# Side-chain substitutions in a minibinder against a Nocardia quinol monooxygenase

The target is a putative quinol monooxygenase from Nocardia yamanashiensis, and the sequence used may represent one domain of it. The binding site combines a helical surface, neighbouring strands and loops, and part of the target's N-terminal region.

Target sequence: MRATFKQTIGAAAGREIHPRRLDFGEPCAAVAAEHRGGICWEERWFMPIQHIVTIQVAPGRAGDFAAAFEALKAVVEREDGCEQYDLLQNMVSPDTLVILERWAGQDLLDKHMRAEGAEHQSLIDALIALWAPGTTPSVLRFDS

Starting 86-residue minibinder: SYLVFLIELMQLVKKYPPEKREKLKKMLKTVKELRKSGKITSEESFLYYAAVYLALYDYIYEGEPFDIEKYDPSSGNFSFEDFLKQ

The predicted pose of the binder on its target:
């Protein structure tokens, strides 16, 4: 498991998460990257982050999942940095659904995760309620 | 997204030793029930899940000890206020 996702969760929760979390003044380094030489703020210009989430829904419930997803999508699409938030259906296996999401950069994904966790859990609950019993979705992450 | 976080947390739970995994699942479900009944806020439940995720990650991948009793919301010594200050 890469430490990048752990750092995302720590930042979203307001916890300091570093392999060596002491010294070097992490906030100072981030600000310094923006202001000490023009090159460093190009490094803030984000590599997009993509997730592919594959979900098995309860038999015959794909339409209900799509409706619940549209409610969540309406909120998520307005967030800064959301470049894609789509639901796809496997035509051969119609109870297999795929969420495609793309975020402009890690900082914007971190902000989104905290906002969603604090404000929209009921919308997430509605999706989880429709998963096939005993299954856990999969996630693939790509930094492009 | 928060959905992706919850999926990743569930994957870590699957890697937790089987003999205590059902207790861990029950603890996470208890927190969900507390949130749905209004006894804790959505933000409080998110911060709880984030803390559990980070502790499980450190246990599974970095060899740190994980004291599951410290995270048990049903424990007589458990307080969300104190827990979230850490």
């Amino acid at each position: 498991m890469r430490a990048t996702f752990k750092q995302t969760i720590g930042a979203a929760a307001g916890r300091e998460i570093h392999p060596r979390r002491l010294d070097f003044g992490e906030p100072c380094a981030a600000v310094a990257a923006e202001h000490r030489g023009g090159i460093c703020w190009e490094e803030r210009w984000f590599m997009p982050i993509q997730h592919i989430v594959t979900i098995q829904v309860a038999p015959g419930r794909a339409g209900d999942f799509a409706a619940a997803f549209e409610a969540l999508k309406a909120v998520v699409e307005r967030e800064d940095g959301c470049e894609q938030y789509d639901l796809l259906q496997n035509m051969v296996s119609p109870d297999t659904l795929v969420i495609l999401e793309r975020w402009a950069g890690q900082d914007l994904l971190d902000k989104h995760m905290r906002a969603e966790g604090a404000e929209h859990q009921s919308l997430i609950d509605a999706l989880i309620a429709l998963w096939a019993p005993g299954t856990t979705p999969s996630v693939l992450r790509f930094d492009s | 997204s928060y959905l992706v976080f919850l999926i990743e947390l569930m994957q870590l739970v699957k890697k937790y030793p089987p003999e205590k995994r059902e207790k861990l699942k029950k603890m996470l479900k208890t927190v969900k029930e507390l949130r749905k009944s209004g006894k804790i806020t959505s933000e409080e439940s998110f911060l709880y899940y984030a803390a559990v995720y980070l502790a499980l990650y450190d246990y599974i991948y970095e060899g740190e000890p994980f004291d599951i009793e410290k995270y048990d919301p049903s424990s007589g010594n458990f307080s969300f206020e104190d827990f979230l200050k850490q």

Nothing here was measured experimentally: all structures and binding effects are computational predictions.

In the starting model, the binder's first helix lay against target H51, I124, W131 and V139. Its second helix reached target Q121 and D125, while its third ran from target R114 and A118 to the N-terminal region. Each round was compared with the parent sequence, meaning the best design up to that point. All substitutions were made in the binder.

## Round 1: Y2F/R35M

Y2F/R35M scored level with the parent sequence. Binder Y2, in the first helix, had packed against target E116, G117, Q121 and I124 and hydrogen-bonded to Q121. Phenylalanine kept much of that packing but lost the Q121 bond, and its backbone hydrogen bond moved from target E116 to H112.

In the second helix, binder R35 had formed a hydrogen bond to target Q121 and a salt bridge with D125. Methionine only packed against Q121, although binder K32 picked up a salt bridge to D125. The tie could have meant two neutral changes or two opposing ones. Neither was kept.

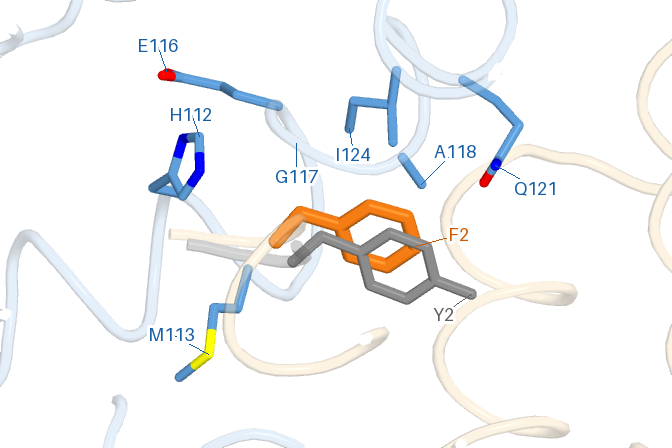
Y2F near target H112, E116, G117, Q121 and I124, with the old side chain in gray, the new one in orange and target residues in blue. Each close-up shows one of several predicted models, with close polar atoms joined by dashes; the text counts only contacts that most of the models share.

## Round 2: L47F/L54W

This pair of third-helix substitutions scored about the same as the parent and was dropped. Binder L47 had rested on target A13, whereas phenylalanine only grazed R114. Binder L54 had packed against target K6, I9 and I17, while tryptophan lay against R20 and F24.

The pose shifted, and contacts from the binder's first helix to target F5, I9 and Q121 were lost. The larger rings apparently exchanged one set of contacts for another without net benefit.

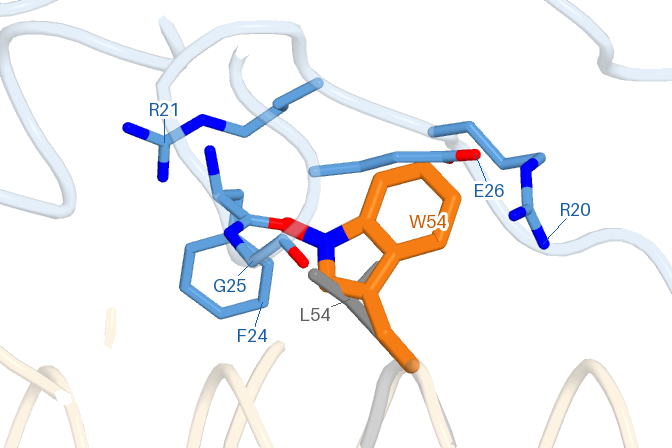
L54W near target R20, R21 and F24, with the old binder superimposed on the new pose.

## Round 3: Y2F

On its own, Y2F scored above the parent sequence and replaced it. The ring still packed against target E116, G117, Q121 and I124, and the backbone hydrogen bond to E116 survived. The hydroxyl's bond to Q121 disappeared, and binder F5 gained a contact with target F5.

A partly buried hydroxyl has to repay the cost of leaving water, and this one perhaps did not, since binder R35 and S45 already offered Q121 polar partners. The result also suggested that R35M had cancelled a gain in round 1.

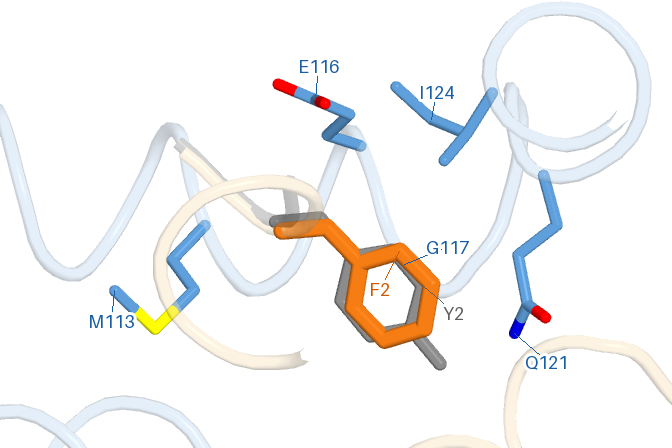
Y2F among target M113, E116, G117, Q121 and I124.

## Round 4: E43I

E43I scored far below the parent, now the Y2F design, and was discarded. Binder E43, near the start of the third helix, had formed a salt bridge with target R114 and packed against A118. With isoleucine, the complex could not be modelled reliably, so there were no new contacts to interpret. Replacing a charged partner for arginine with a branched hydrocarbon was a plausible cause, though an effect on the helix itself was also possible.

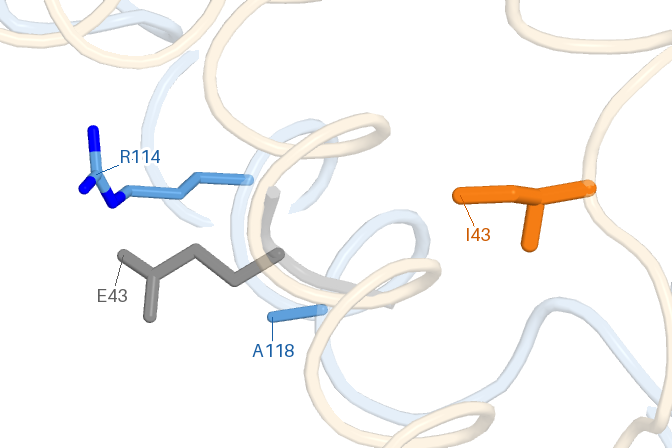
E43I beside target R114 and A118, with the variant superimposed on the earlier design's pose.

## Round 5: K36Q

With K36Q, the design scored on a par with its parent. Binder K36, in the second helix, had made only marginal contact with target D125, and glutamine formed a hydrogen bond to it. Elsewhere, binder Y61 lost its packing against target R2. An exposed hydrogen bond competes with water, which may explain why this one brought no gain. Lysine stayed.

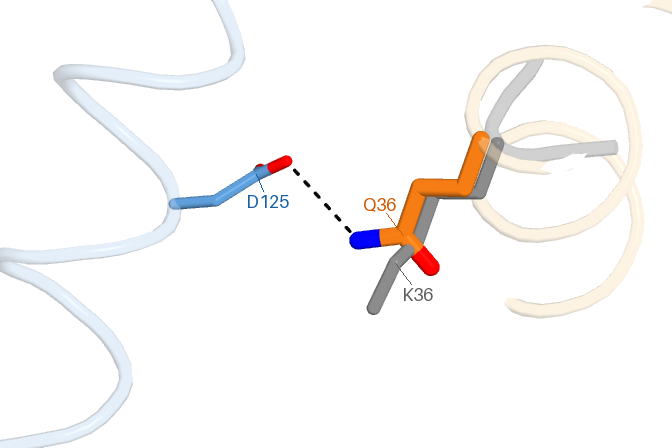
K36Q next to target D125.

## Round 6: K14R/K36Y

K14R/K36Y scored below the parent sequence and was not kept. In the first helix, arginine preserved the hydrogen bond from binder position 14 to target T136. Tyrosine at position 36 bonded to target D125, as glutamine had.

The losses lay elsewhere: binder F5 left target M113, and binder Q11 lost its hydrogen bond to the P137 backbone. The bulkier residues may have disturbed the seating of the first helix, but neither could be blamed individually.

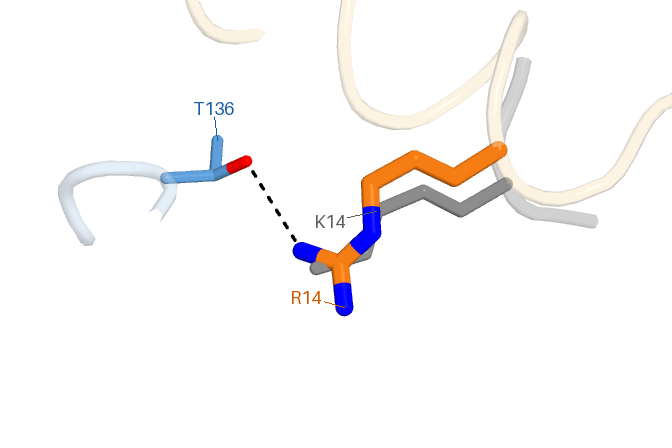
K14R next to target T136.

## Round 7: S42D/P73V

The S42D/P73V design scored above the parent and was carried forward. Binder S42, at the start of the third helix, had packed against target A118 and used its backbone to hydrogen-bond to Q121. Aspartate kept both interactions, extended the packing to E119 and Q121, and added a hydrogen bond to the Q121 backbone. Binder Q11 lost its bond to target P137.

Binder position 73, in a loop, had no persistent target contact as either proline or valine. The contacts therefore pointed toward D42, whose carboxylate is a good acceptor for backbone NH groups, but the paired change left the credit uncertain.

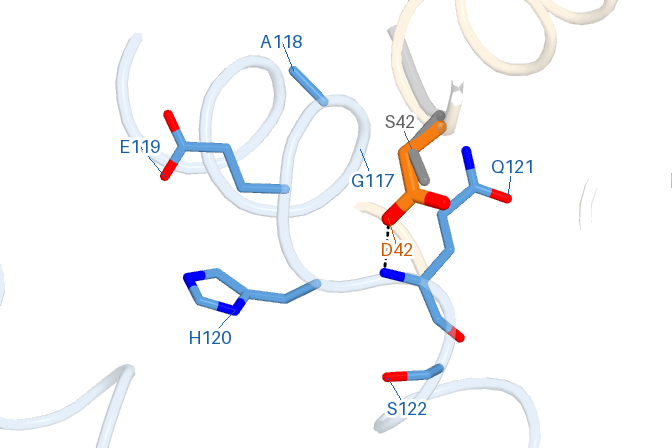
S42D beside target A118, E119, H120 and Q121.

## Round 8: E8R/L47F

Against the new parent, E8R/L47F scored about even and was set aside. Binder E8, in the first helix, had packed against target F5, whereas arginine reached E16 and hydrogen-bonded to its backbone. At binder position 47, phenylalanine exchanged target A13 for F5 and T8.

The pose moved, costing first-helix and N-terminal contacts with target I9, H112 and E116. Both designs containing L47F had thus shifted without improving, although each carried a second substitution.

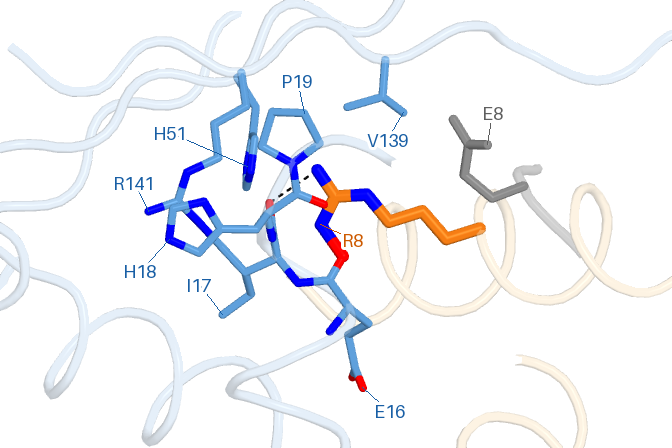
E8R near target E16, I17, H18 and P19.

## Round 9: S1M/L6F

S1M/L6F scored far below the parent sequence, which stayed in place. Binder S1 had hydrogen-bonded to target E101 and packed against H112, while binder L6, in the first helix, had only brushed I124 and I128. The variant gave no dependable binding pose.

Methionine removed a small polar side chain from beside a carboxylate, and phenylalanine added bulk to the helix. Either could have interfered, and the light contact made by L6 was no guarantee of spare room.

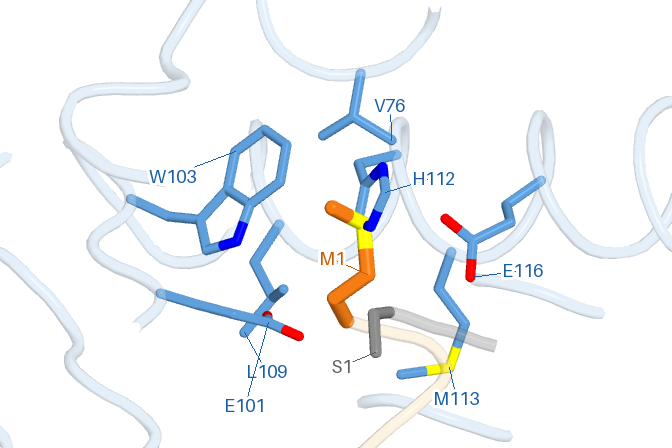
S1M near target E101, L109, H112 and M113, with the variant superimposed on the earlier design's pose.

## Round 10: F46L/Y61W

These two third-helix substitutions scored level with the parent and were not adopted. Binder F46 had packed against target A12, R114 and G117. In a shifted pose, leucine kept R114 and G117, lost A12, and reached F5, I9 and A118. Binder Y61 had packed against and hydrogen-bonded to target R2, but tryptophan found no lasting partner.

The first helix also lost packing against target F5 and I9. In this combination, at least, position 46 did not need an aromatic ring.

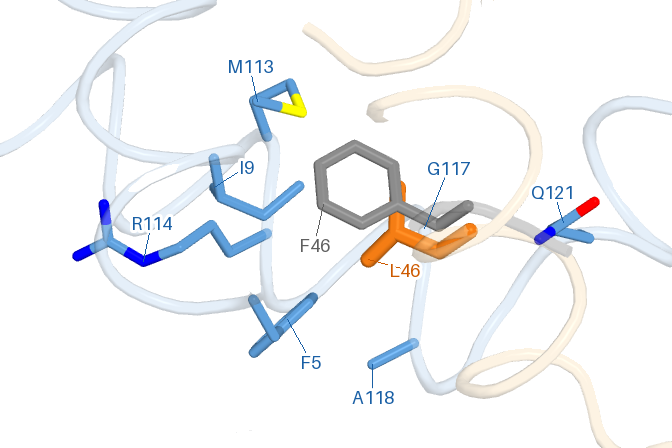
F46L among target F5, I9, R114, G117 and A118.

## Round 11: V4T/R35K

Although both substitutions were conservative in shape or charge, V4T/R35K scored far below the parent and was dropped. Binder V4, in the first helix, had packed against target F5, H51 and V139. Threonine lost F5 and gained a hydrogen bond to E101. Lysine at binder position 35 still touched target Q121 but made neither the hydrogen bond to it nor the salt bridge to D125.

Binder L3 also lost its backbone bond to target E116, while Q11 regained its bond to P137. Lysine probably could not bridge two partners as arginine's guanidinium had, consistent with the cost inferred for R35M. A hydroxyl in the largely nonpolar surroundings of position 4 may have added to the damage.

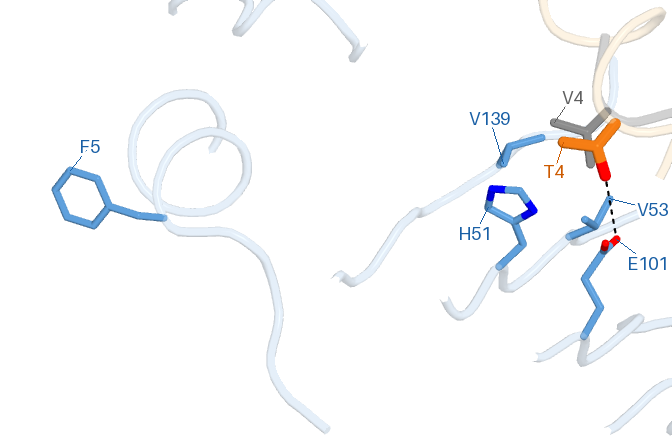
V4T near target F5, H51, V53, E101 and V139.

## Round 12: V4I/Y57W

V4I/Y57W scored much like the parent, so neither substitution was retained. Isoleucine kept the contacts of binder V4 and also reached target V53. In the third helix, tryptophan preserved the packing of binder Y57 against target R2 and K6 but lost the hydrogen bond to the A3 backbone. Position 4 appeared to accept a slightly larger hydrophobe, though a small gain and a small loss could have cancelled.

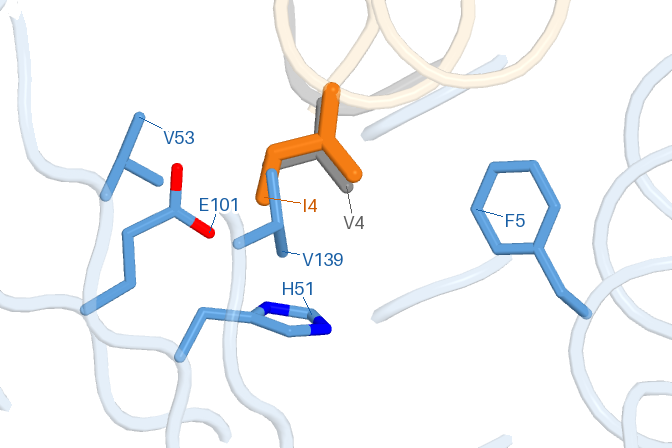
V4I near target F5, H51, V53 and V139.

## Round 13: K20E

The charge reversal K20E scored even with the parent sequence and was left behind. Binder position 20 lay in a loop with no sustained target contact before or after. Binder Y61 lost its hydrogen bond to target R2, which suggested that this distant bond contributed little.

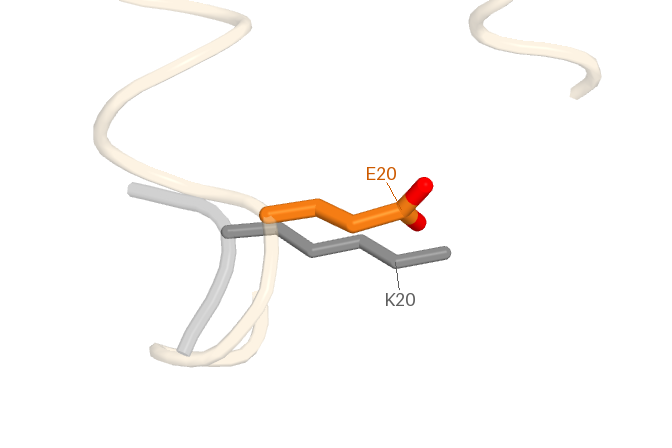
K20E, with no target residue close enough to be drawn.

## Round 14: D42N

D42N scored below the parent, and aspartate stayed. Asparagine kept the packing against target A118 and Q121 and the bond from its own backbone to Q121. It lost E119, however, and hydrogen-bonded to the backbone of A118 instead of Q121. Binder L3, K14 and E43 lost contacts with target E116, T136 and A118 respectively, while Q11 regained P137.

Because the two side chains are nearly the same size, this single substitution suggested that the carboxylate itself mattered, supporting a role for S42D in round 7.

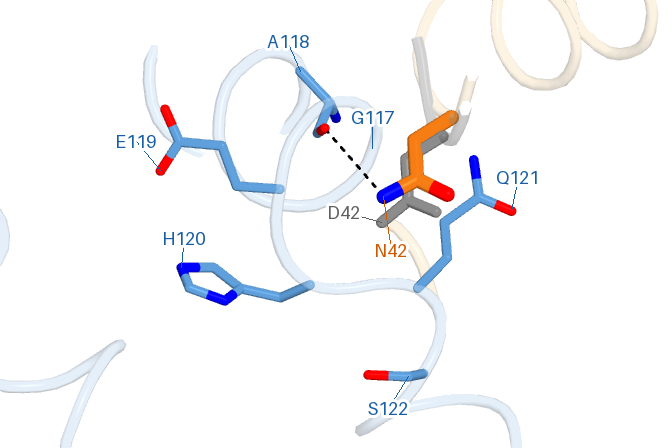
D42N beside target A118, E119, H120 and Q121.

## Round 15: E62R

E62R scored no differently from the parent and was not kept. Binder E62, in the third helix, had formed a salt bridge with target K6 in the starting model, but had no stable partner in this parent, and arginine found none either. Binder Q11 regained its bond to target P137, while first-helix packing against target F5 and I9 was lost. With position 62 disengaged, its charge seemed to matter little.

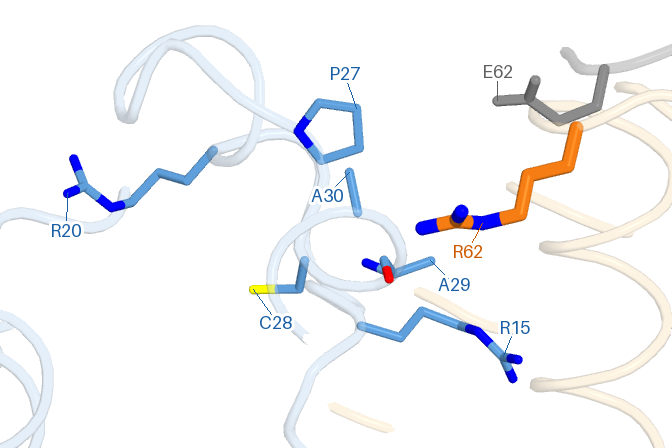
E62R near target R15, R20, P27 and C28.

## Round 16: L54D/N77K

L54D/N77K scored above the parent sequence and took its place. In the third helix, binder L54 had packed against target K6, I9 and I17, whereas aspartate touched L22. Binder position 77, in a loop, stayed clear of the target as both asparagine and lysine.

The neighbouring contacts reorganized. Binder F5 exchanged target I9 for L22, binder E8 moved from target F5 to I17 and P19, and binder L3 lost its backbone bond to E116. The smaller, charged residue may have favored a different arrangement of the target's N-terminal region. Its own contact did not explain the gain, and N77K could not be ruled out.

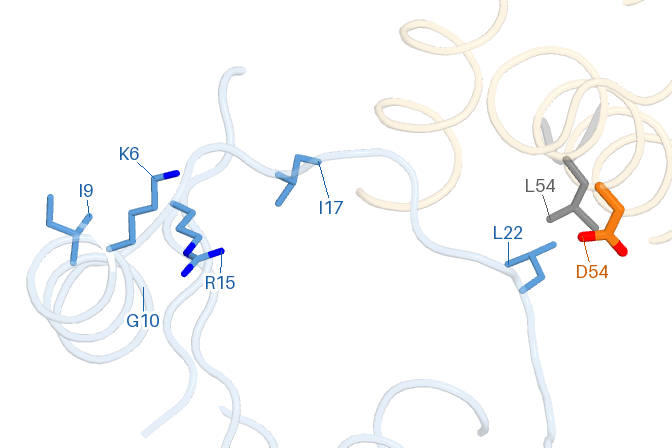
L54D near target K6, I9, I17 and L22.

## The final design

The best design carried Y2F/S42D/L54D/P73V/N77K and scored far above the starting sequence, with a confidently predicted interface.

Final sequence: SFLVFLIELMQLVKKYPPEKREKLKKMLKTVKELRKSGKITDEESFLYYAAVYDALYDYIYEGEPFDIEKYDVSSGKFSFEDFLKQ

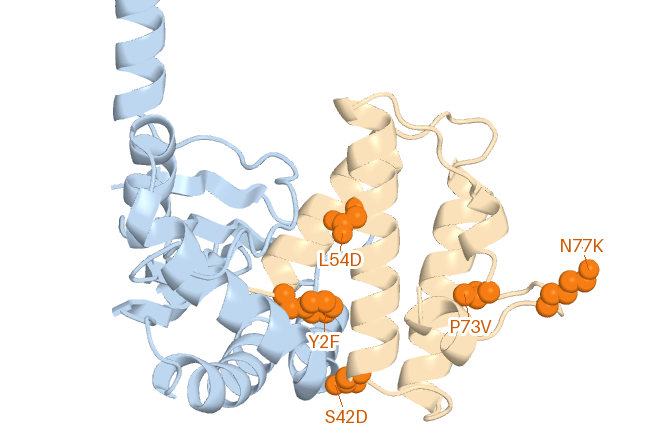
The whole final complex, with the target in pale blue, the binder in pale orange and side chains that differ from the start as orange spheres.

## What the predictions favor at this site

The predictions favored an interface organized around target Q121. Binder position 2 did better with phenylalanine than tyrosine, packing against target E116, G117, Q121 and I124. Binder R35 linked Q121 to D125, D42 engaged the Q121 backbone, and S45 supplied another hydrogen bond. Nonpolar binder residues surrounded this polar cluster: L3 against target I124, I128 and W131, valine at position 4 against H51, I7 against P137 and V139, and F46 against M113, R114 and G117.

In the final model, the target loop from I17 to L22 formed a second patch. Binder Y53 and Y57 packed along it, D54 touched L22, and D58 and E62 formed salt bridges with R21. Acidic residues suited that arrangement, although E62 had been replaceable in the preceding parent.

The predictions argued most directly against isoleucine at binder position 43 and asparagine at 42. Paired substitutions also cautioned against replacing R35, making position 4 polar, enlarging positions 1 and 6 together, or combining K14R with K36Y. Larger aromatics at 47, 54, 57 and 61 and extra hydrogen bonds from 36 brought no predicted binding gain in the designs tested.